The starting design was a 66-residue minibinder directed at the CRISPR-associated endoribonuclease Cas2 from Candidatus Berkelbacteria bacterium CG10_big_fil_rev_8_21_14_0_10_43_13. All structures and binding effects described here were computed, and none was measured.

Target sequence: MKKDSKKKVKNFTVEVLDFLLNIPDALAYGFDRGGLYRLMNDFPYEQTLTCSKISHIFSNLKNRGYIEVKKHNGQESVVFTNKAKLAVIDKIAERSDVDNKYYIVSFDIPERMRIDRNKFRRTIKRLGFRQIQKSLWVTNKNFGEYVELAAYEYGVEKYVVYFVTDNTNISGIIDKMLERVNPDF

Starting binder sequence: DERRARLLVARALREAPGNRAVIEKILSFGAELVALSPRKYGKGLTAIFRINSPEARMELRLWFPQ

Here is the predicted structure of the unmutated complex.
């Protein structure tokens, strides 16, 4: 029987990506590659990571399509790919602020695309949208960019409509639902 | 104004021609096309429509592939 750490190895990619999200503005603009080795010294791992291990982790993330290296004026920066963003979409959602508007996703994806429909629906749920009717999902966080990302990556964009509103006939229902889950809303 | 909205519709039909039926349907609900921009992900247009009625004030955002 393999050691019990096999379960943590399974989630290692997500843990590294989640840790890297703590770098200021990394999601939007990436981060400097030159600081990666010092930063990774603080990554919680079973033992101290060597430079060789850090280079291997980084190369593995790059080869698997989670990060890209971009060069500008001799400086290398690391950016998250769309694949990475989807892999940690719930961690991205946790880092975002509530605002004073309602954001609504409506989609009607045909049965022949049920695999992609299910992936899209799961991503909407991981972003924290709550289903209020069969075809209506709502949040009070501005996740339009990530709805667009998910719709693009799963090829369902022509079946998706995204709404923004501050005043609607369903506002009472939205407020009651959000209060039930988070009364400090 | 109305002239600007017609110009935006004409541009949308020129740059994303497969979307005429969807655009016409949304306009028939009383929405006005108020903005077009490149999509952040993939080729094509992000279109913003506005509805300002007694029942609701809302923006609709749709993504029109190339």
């Amino acid at each position: 029987m393999k050691k019990d750490s096999k379960k943590k190895v399974k989630n290692f990619t997500v843990e590294v990506l989640d840790f890297l999200l703590n770098i200021p503005d990394a999601l939007a603009y990436g981060f400097d590659r030159g600081g990666l080795y010092r930063l990774m010294n603080d990554f919680p791992y079973e033992q101290t990571l060597t430079c060789s291990k850090i280079s291997h982790i980084f190369s593995n993330l790059k080869n698997r399509g989670y990060i890209e290296v971009k060069k500008h004026n001799g400086q290398e920066s690391v950016v998250f790919t769309n694949k990475a963003k989807l892999a940690v979409i719930d961690k991205i959602a946790e880092r975002s602020d509530v605002d004073n508007k309602y954001y609504i996703v409506s989609f009607d994806i045909p049965e022949r695309m049920r695999i992609d429909r299910n992936k899209f629906r799961r991503t909407i749920k991981r972003l924290g949208f709550r289903q209020i009717q069969k075809s209506l999902w709502v949040t009070n966080k501005n996740f339009g960019e990530y709805v667009e990302l998910a719709a693009y990556e799963y090829g369902v964009e022509k079946y998706v409509v995204y709404f923004v509103t501050d005043n609607t006939n369903i506002s009472g229902i939205i407020d009651k639902m959000l209060e039930r889950v988070n009364p400090d809303f | 104004d109305e002239r600007r909205a017609r110009l935006l519709v004409a541009r949308a039909l020129r740059e994303a021609p497969g979307n005429r039926a969807v655009i016409e349907k949304i306009l028939s609900f009383g929405a006005e096309l108020v903005a077009l921009s490149p999509r952040k992900y993939g080729k094509g247009l992000t279109a913003i429509f506005r509805i300002n009625s007694p029942e609701a004030r809302m923006e609709l955002r749709l993504w029109f592939p190339q």

The binder laid its third strand alongside a strand of the target, with backbone hydrogen bonds from binder Arg57, Glu59 and Arg61 to target Thr165, Val164 and Tyr162, respectively. Binder Met58, Leu60 and Leu62 covered target Val161 and Phe163, while Trp63 lay against target Val147, Glu148, Val160 and Tyr162. In a binder loop, Arg39 and Lys40 formed salt bridges with target Glu157 and Glu145, and Tyr41 rested on the helix carrying target Leu149 and Tyr152. Each trial edited the best design so far, called the reference, and was compared with it.

Given L60Y, the variant of the first trial was expected to fall short of the reference in binding. Leu60, in the binder's third strand, had touched target Val161 and Phe163, whereas tyrosine kept only Phe163. Binder Pro65 also lost contact with target Glu157. The long, rigid ring and its hydroxyl probably fitted this nonpolar patch less well than a compact, branched side chain.

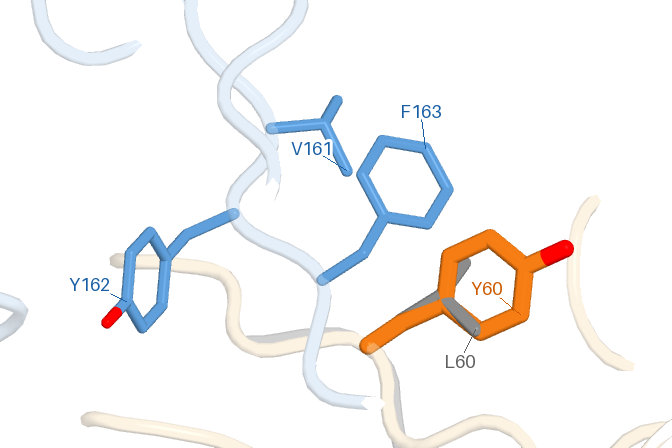
L60Y beside target Val161, Tyr162 and Phe163, with the old side chain in gray, the new one in orange and target residues in blue. Here and below, any dashes link polar atoms that lie close in one sampled model; the discussion ignores those that don't recur across predictions.

Carrying W63R, the binder was predicted to be severely impaired in binding. Trp63, further along the strand, had combined nonpolar packing with a hydrogen bond to target Glu148. The arginine variant could not be placed on the target with confidence, so its contacts were unknown. Although the target offered acidic residues nearby, a flexible, charged chain was presumably a poor substitute for a ring against its Val160 and Tyr162.

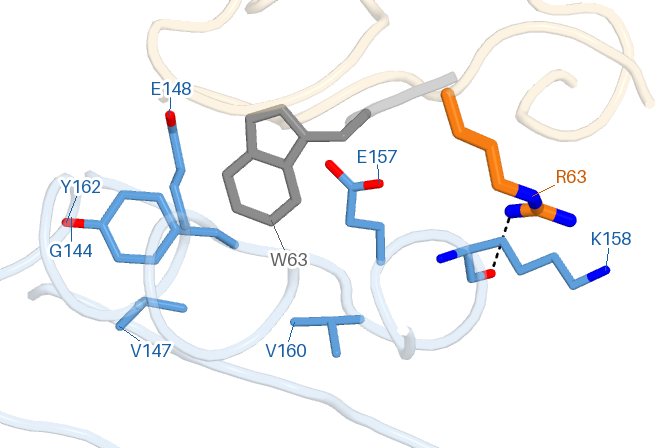
W63R with target Val147, Glu148, Glu157, Val160 and Tyr162.

The modelled interface after L62P was much less stable. Binder Leu62 had rested on target Val161, and with proline no reliable binding arrangement emerged. Proline lacks a backbone amide hydrogen and restricts the chain's geometry, so it may have distorted the pairing strand as well as removing the leucine contact.

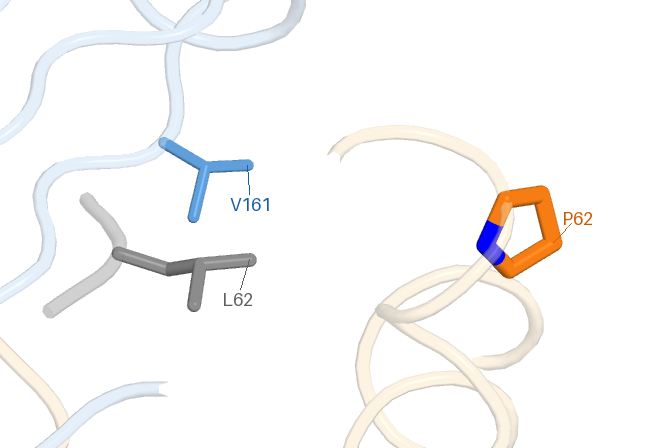
L62P near target Val161, with the variant laid onto the earlier design's pose.

For K40R, the predicted effect on binding was neutral. Arginine in the binder loop reproduced the lysine's packing and salt bridge with target Glu145 and its backbone hydrogen bond to Glu148. Either long, positive side chain seemed to suit this acidic helix. A new contact between binder Lys25 and target Val181 brought no evident benefit, and the reference was retained.

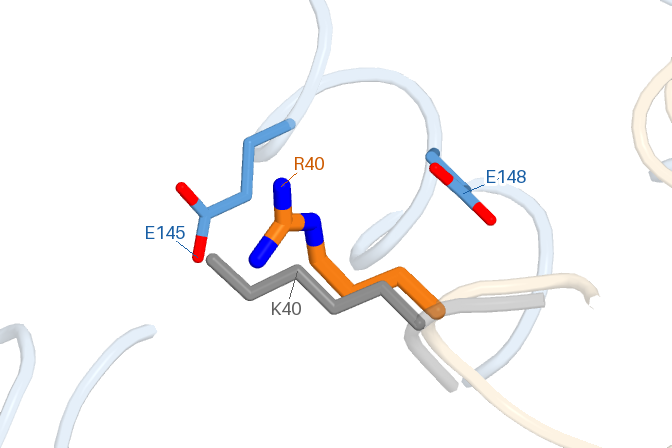
K40R with target Glu145 and Glu148.

Under R57K, predicted affinity held steady. This position in the binder's strand engaged target Thr165 through a backbone hydrogen bond both before and after the edit. Such a bond needs no particular side chain, which probably explained the tolerance. The starting design remained the reference.

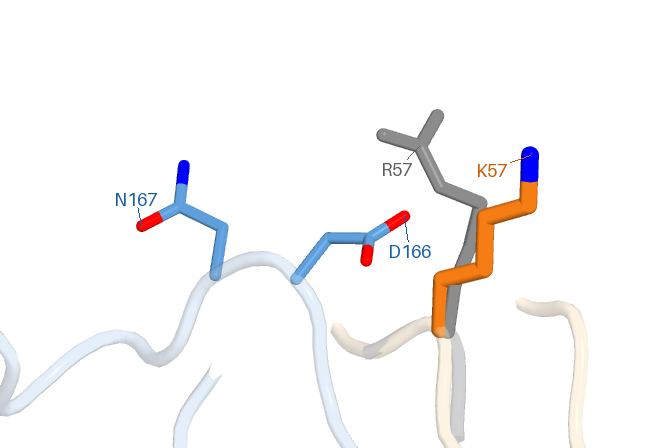
R57K with target Asp166 and Asn167.

With L60Q, the binder was expected to bind far more weakly than the reference. The leucine's packing on target Val161 and Phe163 gave way to a complex too uncertain to interpret. Glutamine is close to leucine in size, but its amide would find no hydrogen-bonding partner in those side chains. Together with the tyrosine result, this suggested that the site favored a wholly nonpolar residue of moderate size.

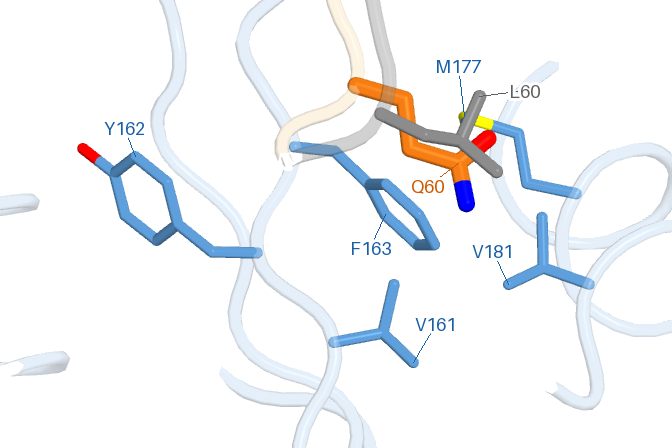
L60Q with target Val161, Tyr162, Phe163, Met177 and Val181.

The binder carrying A56L showed improved predicted binding. Ala56, in the third strand, had made no consistent contact, whereas leucine reached Ile173 on a target helix. Elsewhere, binder Ala16 met target Tyr159, and binder Asn19 packed on target Val161 and hydrogen-bonded to the Tyr159 backbone, although binder Leu60 lost touch with Val161. The larger side chain probably extended the hydrophobic interface and may have helped the neighboring parts of the binder settle. This variant became the reference.

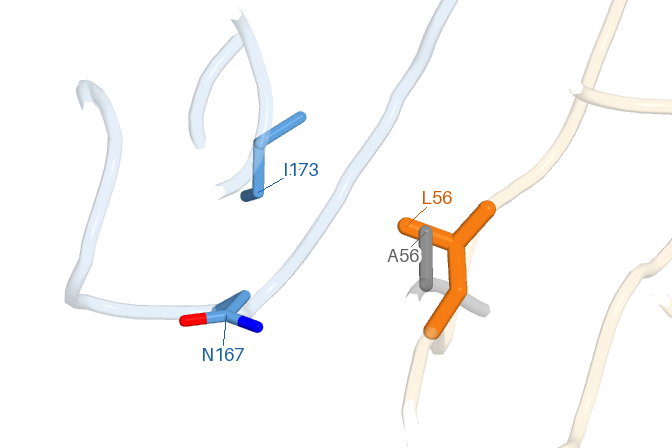
A56L with target Asn167 and Ile173.

After R57N, the modelled interface was about as stable as before. In the new reference, binder Arg57 had formed a salt bridge with target Asp166. Asparagine gave this up but kept the backbone bond to Thr165. The salt bridge between binder Lys25 and target Glu179 also disappeared, while binder Leu60 regained target Val161. Neither charge pair appeared essential, and the edit was not adopted.

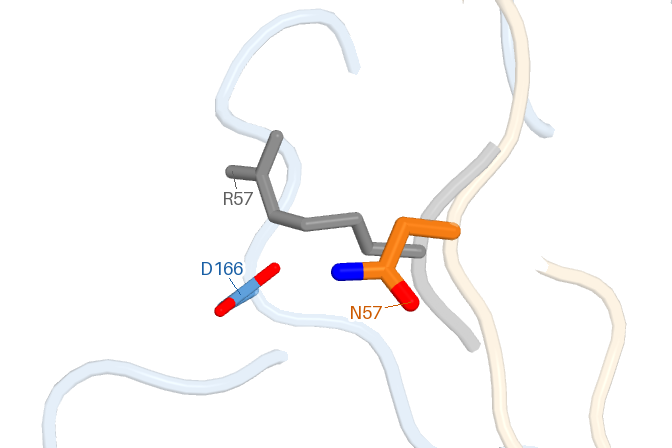
R57N with target Asp166.

The computed verdict on M58N was strongly unfavorable for binding. Met58, in the binder's strand, had packed against target Phe163 and Met177. Asparagine instead touched Val164 and Thr165 and hydrogen-bonded to the latter. Binder Lys25 lost target Glu179, and binder Glu55 lost a backbone bond to target Lys176. The new hydrogen bond apparently could not compensate for uncovering a hydrophobic surface between the target's strand and helix.

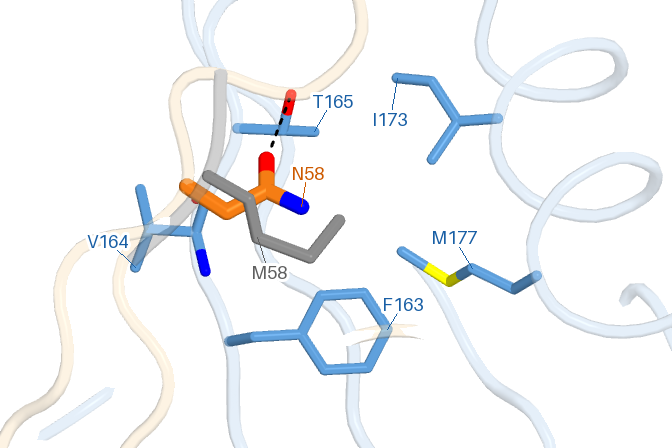
M58N with target Phe163, Val164, Thr165, Ile173 and Met177.

Under W63Q, predicted affinity went down. Glutamine touched target Glu148 and Glu157 but abandoned the tryptophan's packing on Val147, Val160 and Tyr162 and its hydrogen bond to Glu148. The binder shifted, gaining a backbone bond from Glu55 to target Asn167 while its Ala16 and Asn19 lost their contacts with target Tyr159 and Val161. As with arginine, a polar chain seemed unable to anchor this end of the strand.

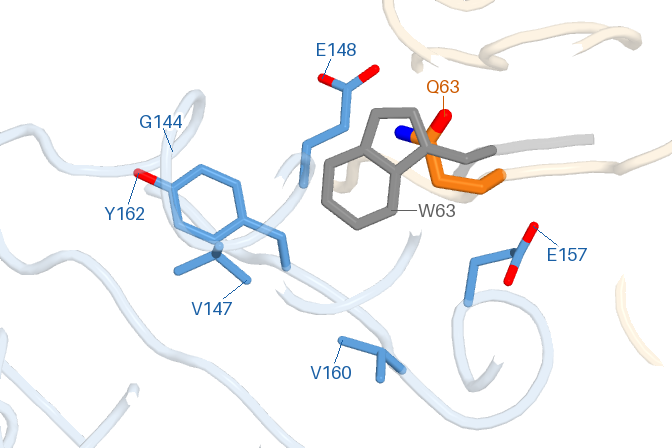
W63Q with target Val147, Glu148, Glu157, Val160 and Tyr162.

Given W63F, the variant was expected to surpass the reference in binding. Phenylalanine kept the packing on target Glu148, Val160 and Tyr162 and added Glu157, while giving up Val147 and the hydrogen bond to Glu148. Binder Glu15 gained contact with target Lys158, and binder Asn19 with target Ser106 and Phe107. Backbone bonds from binder Lys40 to target Glu148 and from binder Glu55 to target Lys176 were lost. Across the substitutions at this position, an aromatic ring appeared to matter more than hydrogen bonding, and the smaller ring may have let the binder seat better. A56L+W63F became the reference.

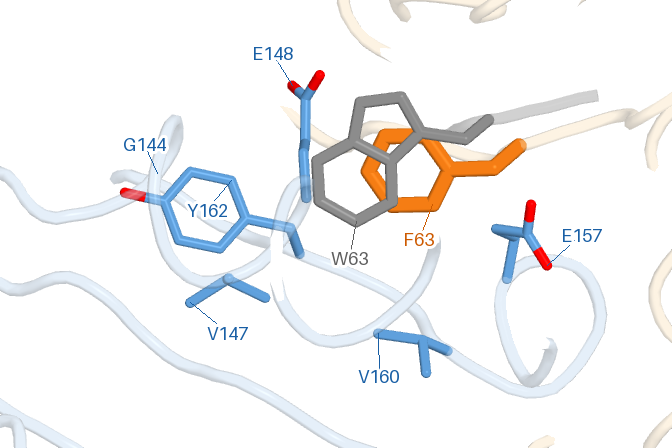
W63F with target Val147, Glu148, Glu157, Val160 and Tyr162.

Carrying R57N on this new background, the binder was essentially unchanged in predicted binding. Asparagine kept the backbone bonds to target Thr165 and Asn167 and replaced the arginine's packing and salt bridge at Asp166 with a hydrogen bond. The backbone again seemed to be this position's main contribution, and the reference kept Arg57.

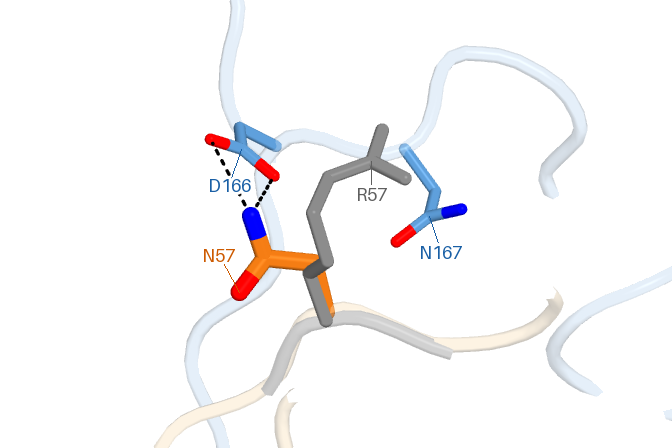
R57N with target Asp166 and Asn167.

The interface after K25R was computed to be roughly as stable as that of the reference. Lys25, in the binder's second helix, had formed a salt bridge with target Glu179. Arginine instead hydrogen-bonded to the backbone of target Lys176 and packed on Met177. The two arrangements were apparently of similar value, and lysine was kept.

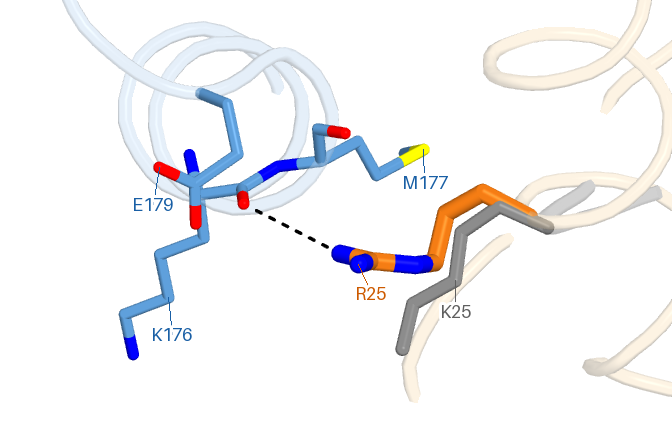
K25R with target Lys176, Met177 and Glu179.

The predicted binding verdict on E55L was neutral. Position 55, in the binder loop preceding the third strand, made the same backbone bond to target Asn167 with either residue. Unlike the leucine next door at position 56, this one found no packing partner, which probably explained why added hydrophobicity brought no gain. The reference stood.

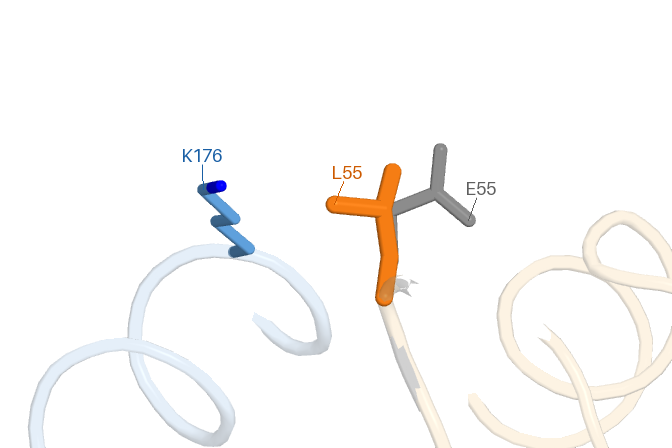
E55L with target Lys176.

Under E55Q, expected affinity stayed level. The backbone bond from binder Glu55 to target Asn167 was no longer seen, and glutamine only grazed target Asn167 and Asn169. With acidic, nonpolar and amide side chains performing alike, the position seemed to contribute little, and this edit was also left out.

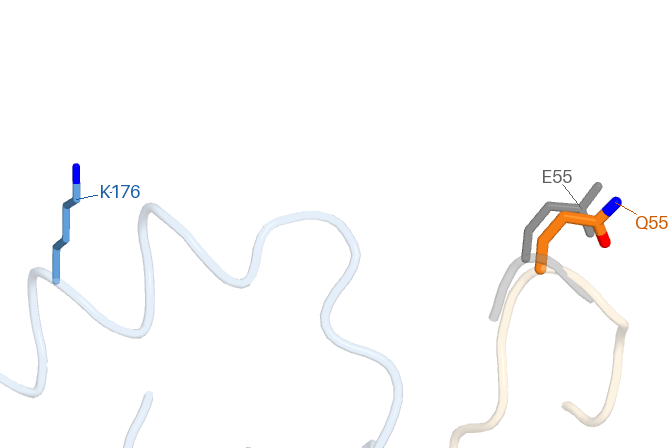
E55Q with target Lys176.

The best design overall was A56L+W63F, which was predicted to bind far better than the starting design and had a confidently modelled interface.

Final binder sequence: DERRARLLVARALREAPGNRAVIEKILSFGAELVALSPRKYGKGLTAIFRINSPELRMELRLFFPQ

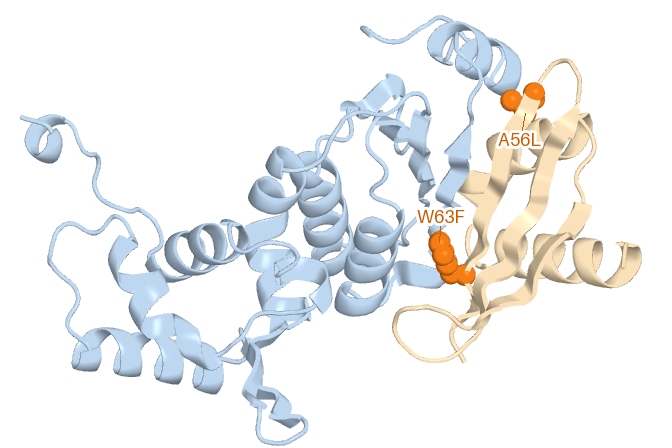
The whole final complex, with the target in pale blue, the binder in pale orange and the side chains that differ from the start as orange spheres.

Taken together, the predictions favored a binder that paired an uninterrupted strand with target residues Tyr162 to Thr165 and covered the adjoining surface with nonpolar side chains. The preferred binder residues were leucine at 56 against target Ile173, methionine at 58 against Phe163, leucines at 60 and 62 over Val161, and phenylalanine at 63 against Val160 and Tyr162. In the final model, binder Asn19, Val22, Ile23 and Ile26 added cover over target Val161 and Phe163, and binder Tyr41 lay on the neighboring target helix, although none of these was varied. Binder positions 25, 40, 55 and 57 tolerated the substitutions tried without predicted gain, with either lysine or arginine serving opposite target Glu145. The changes to avoid, on this computed evidence, were polar or charged side chains at the hydrophobic positions 58, 60 and 63, a bulky tyrosine at 60, and proline within the pairing strand at 62.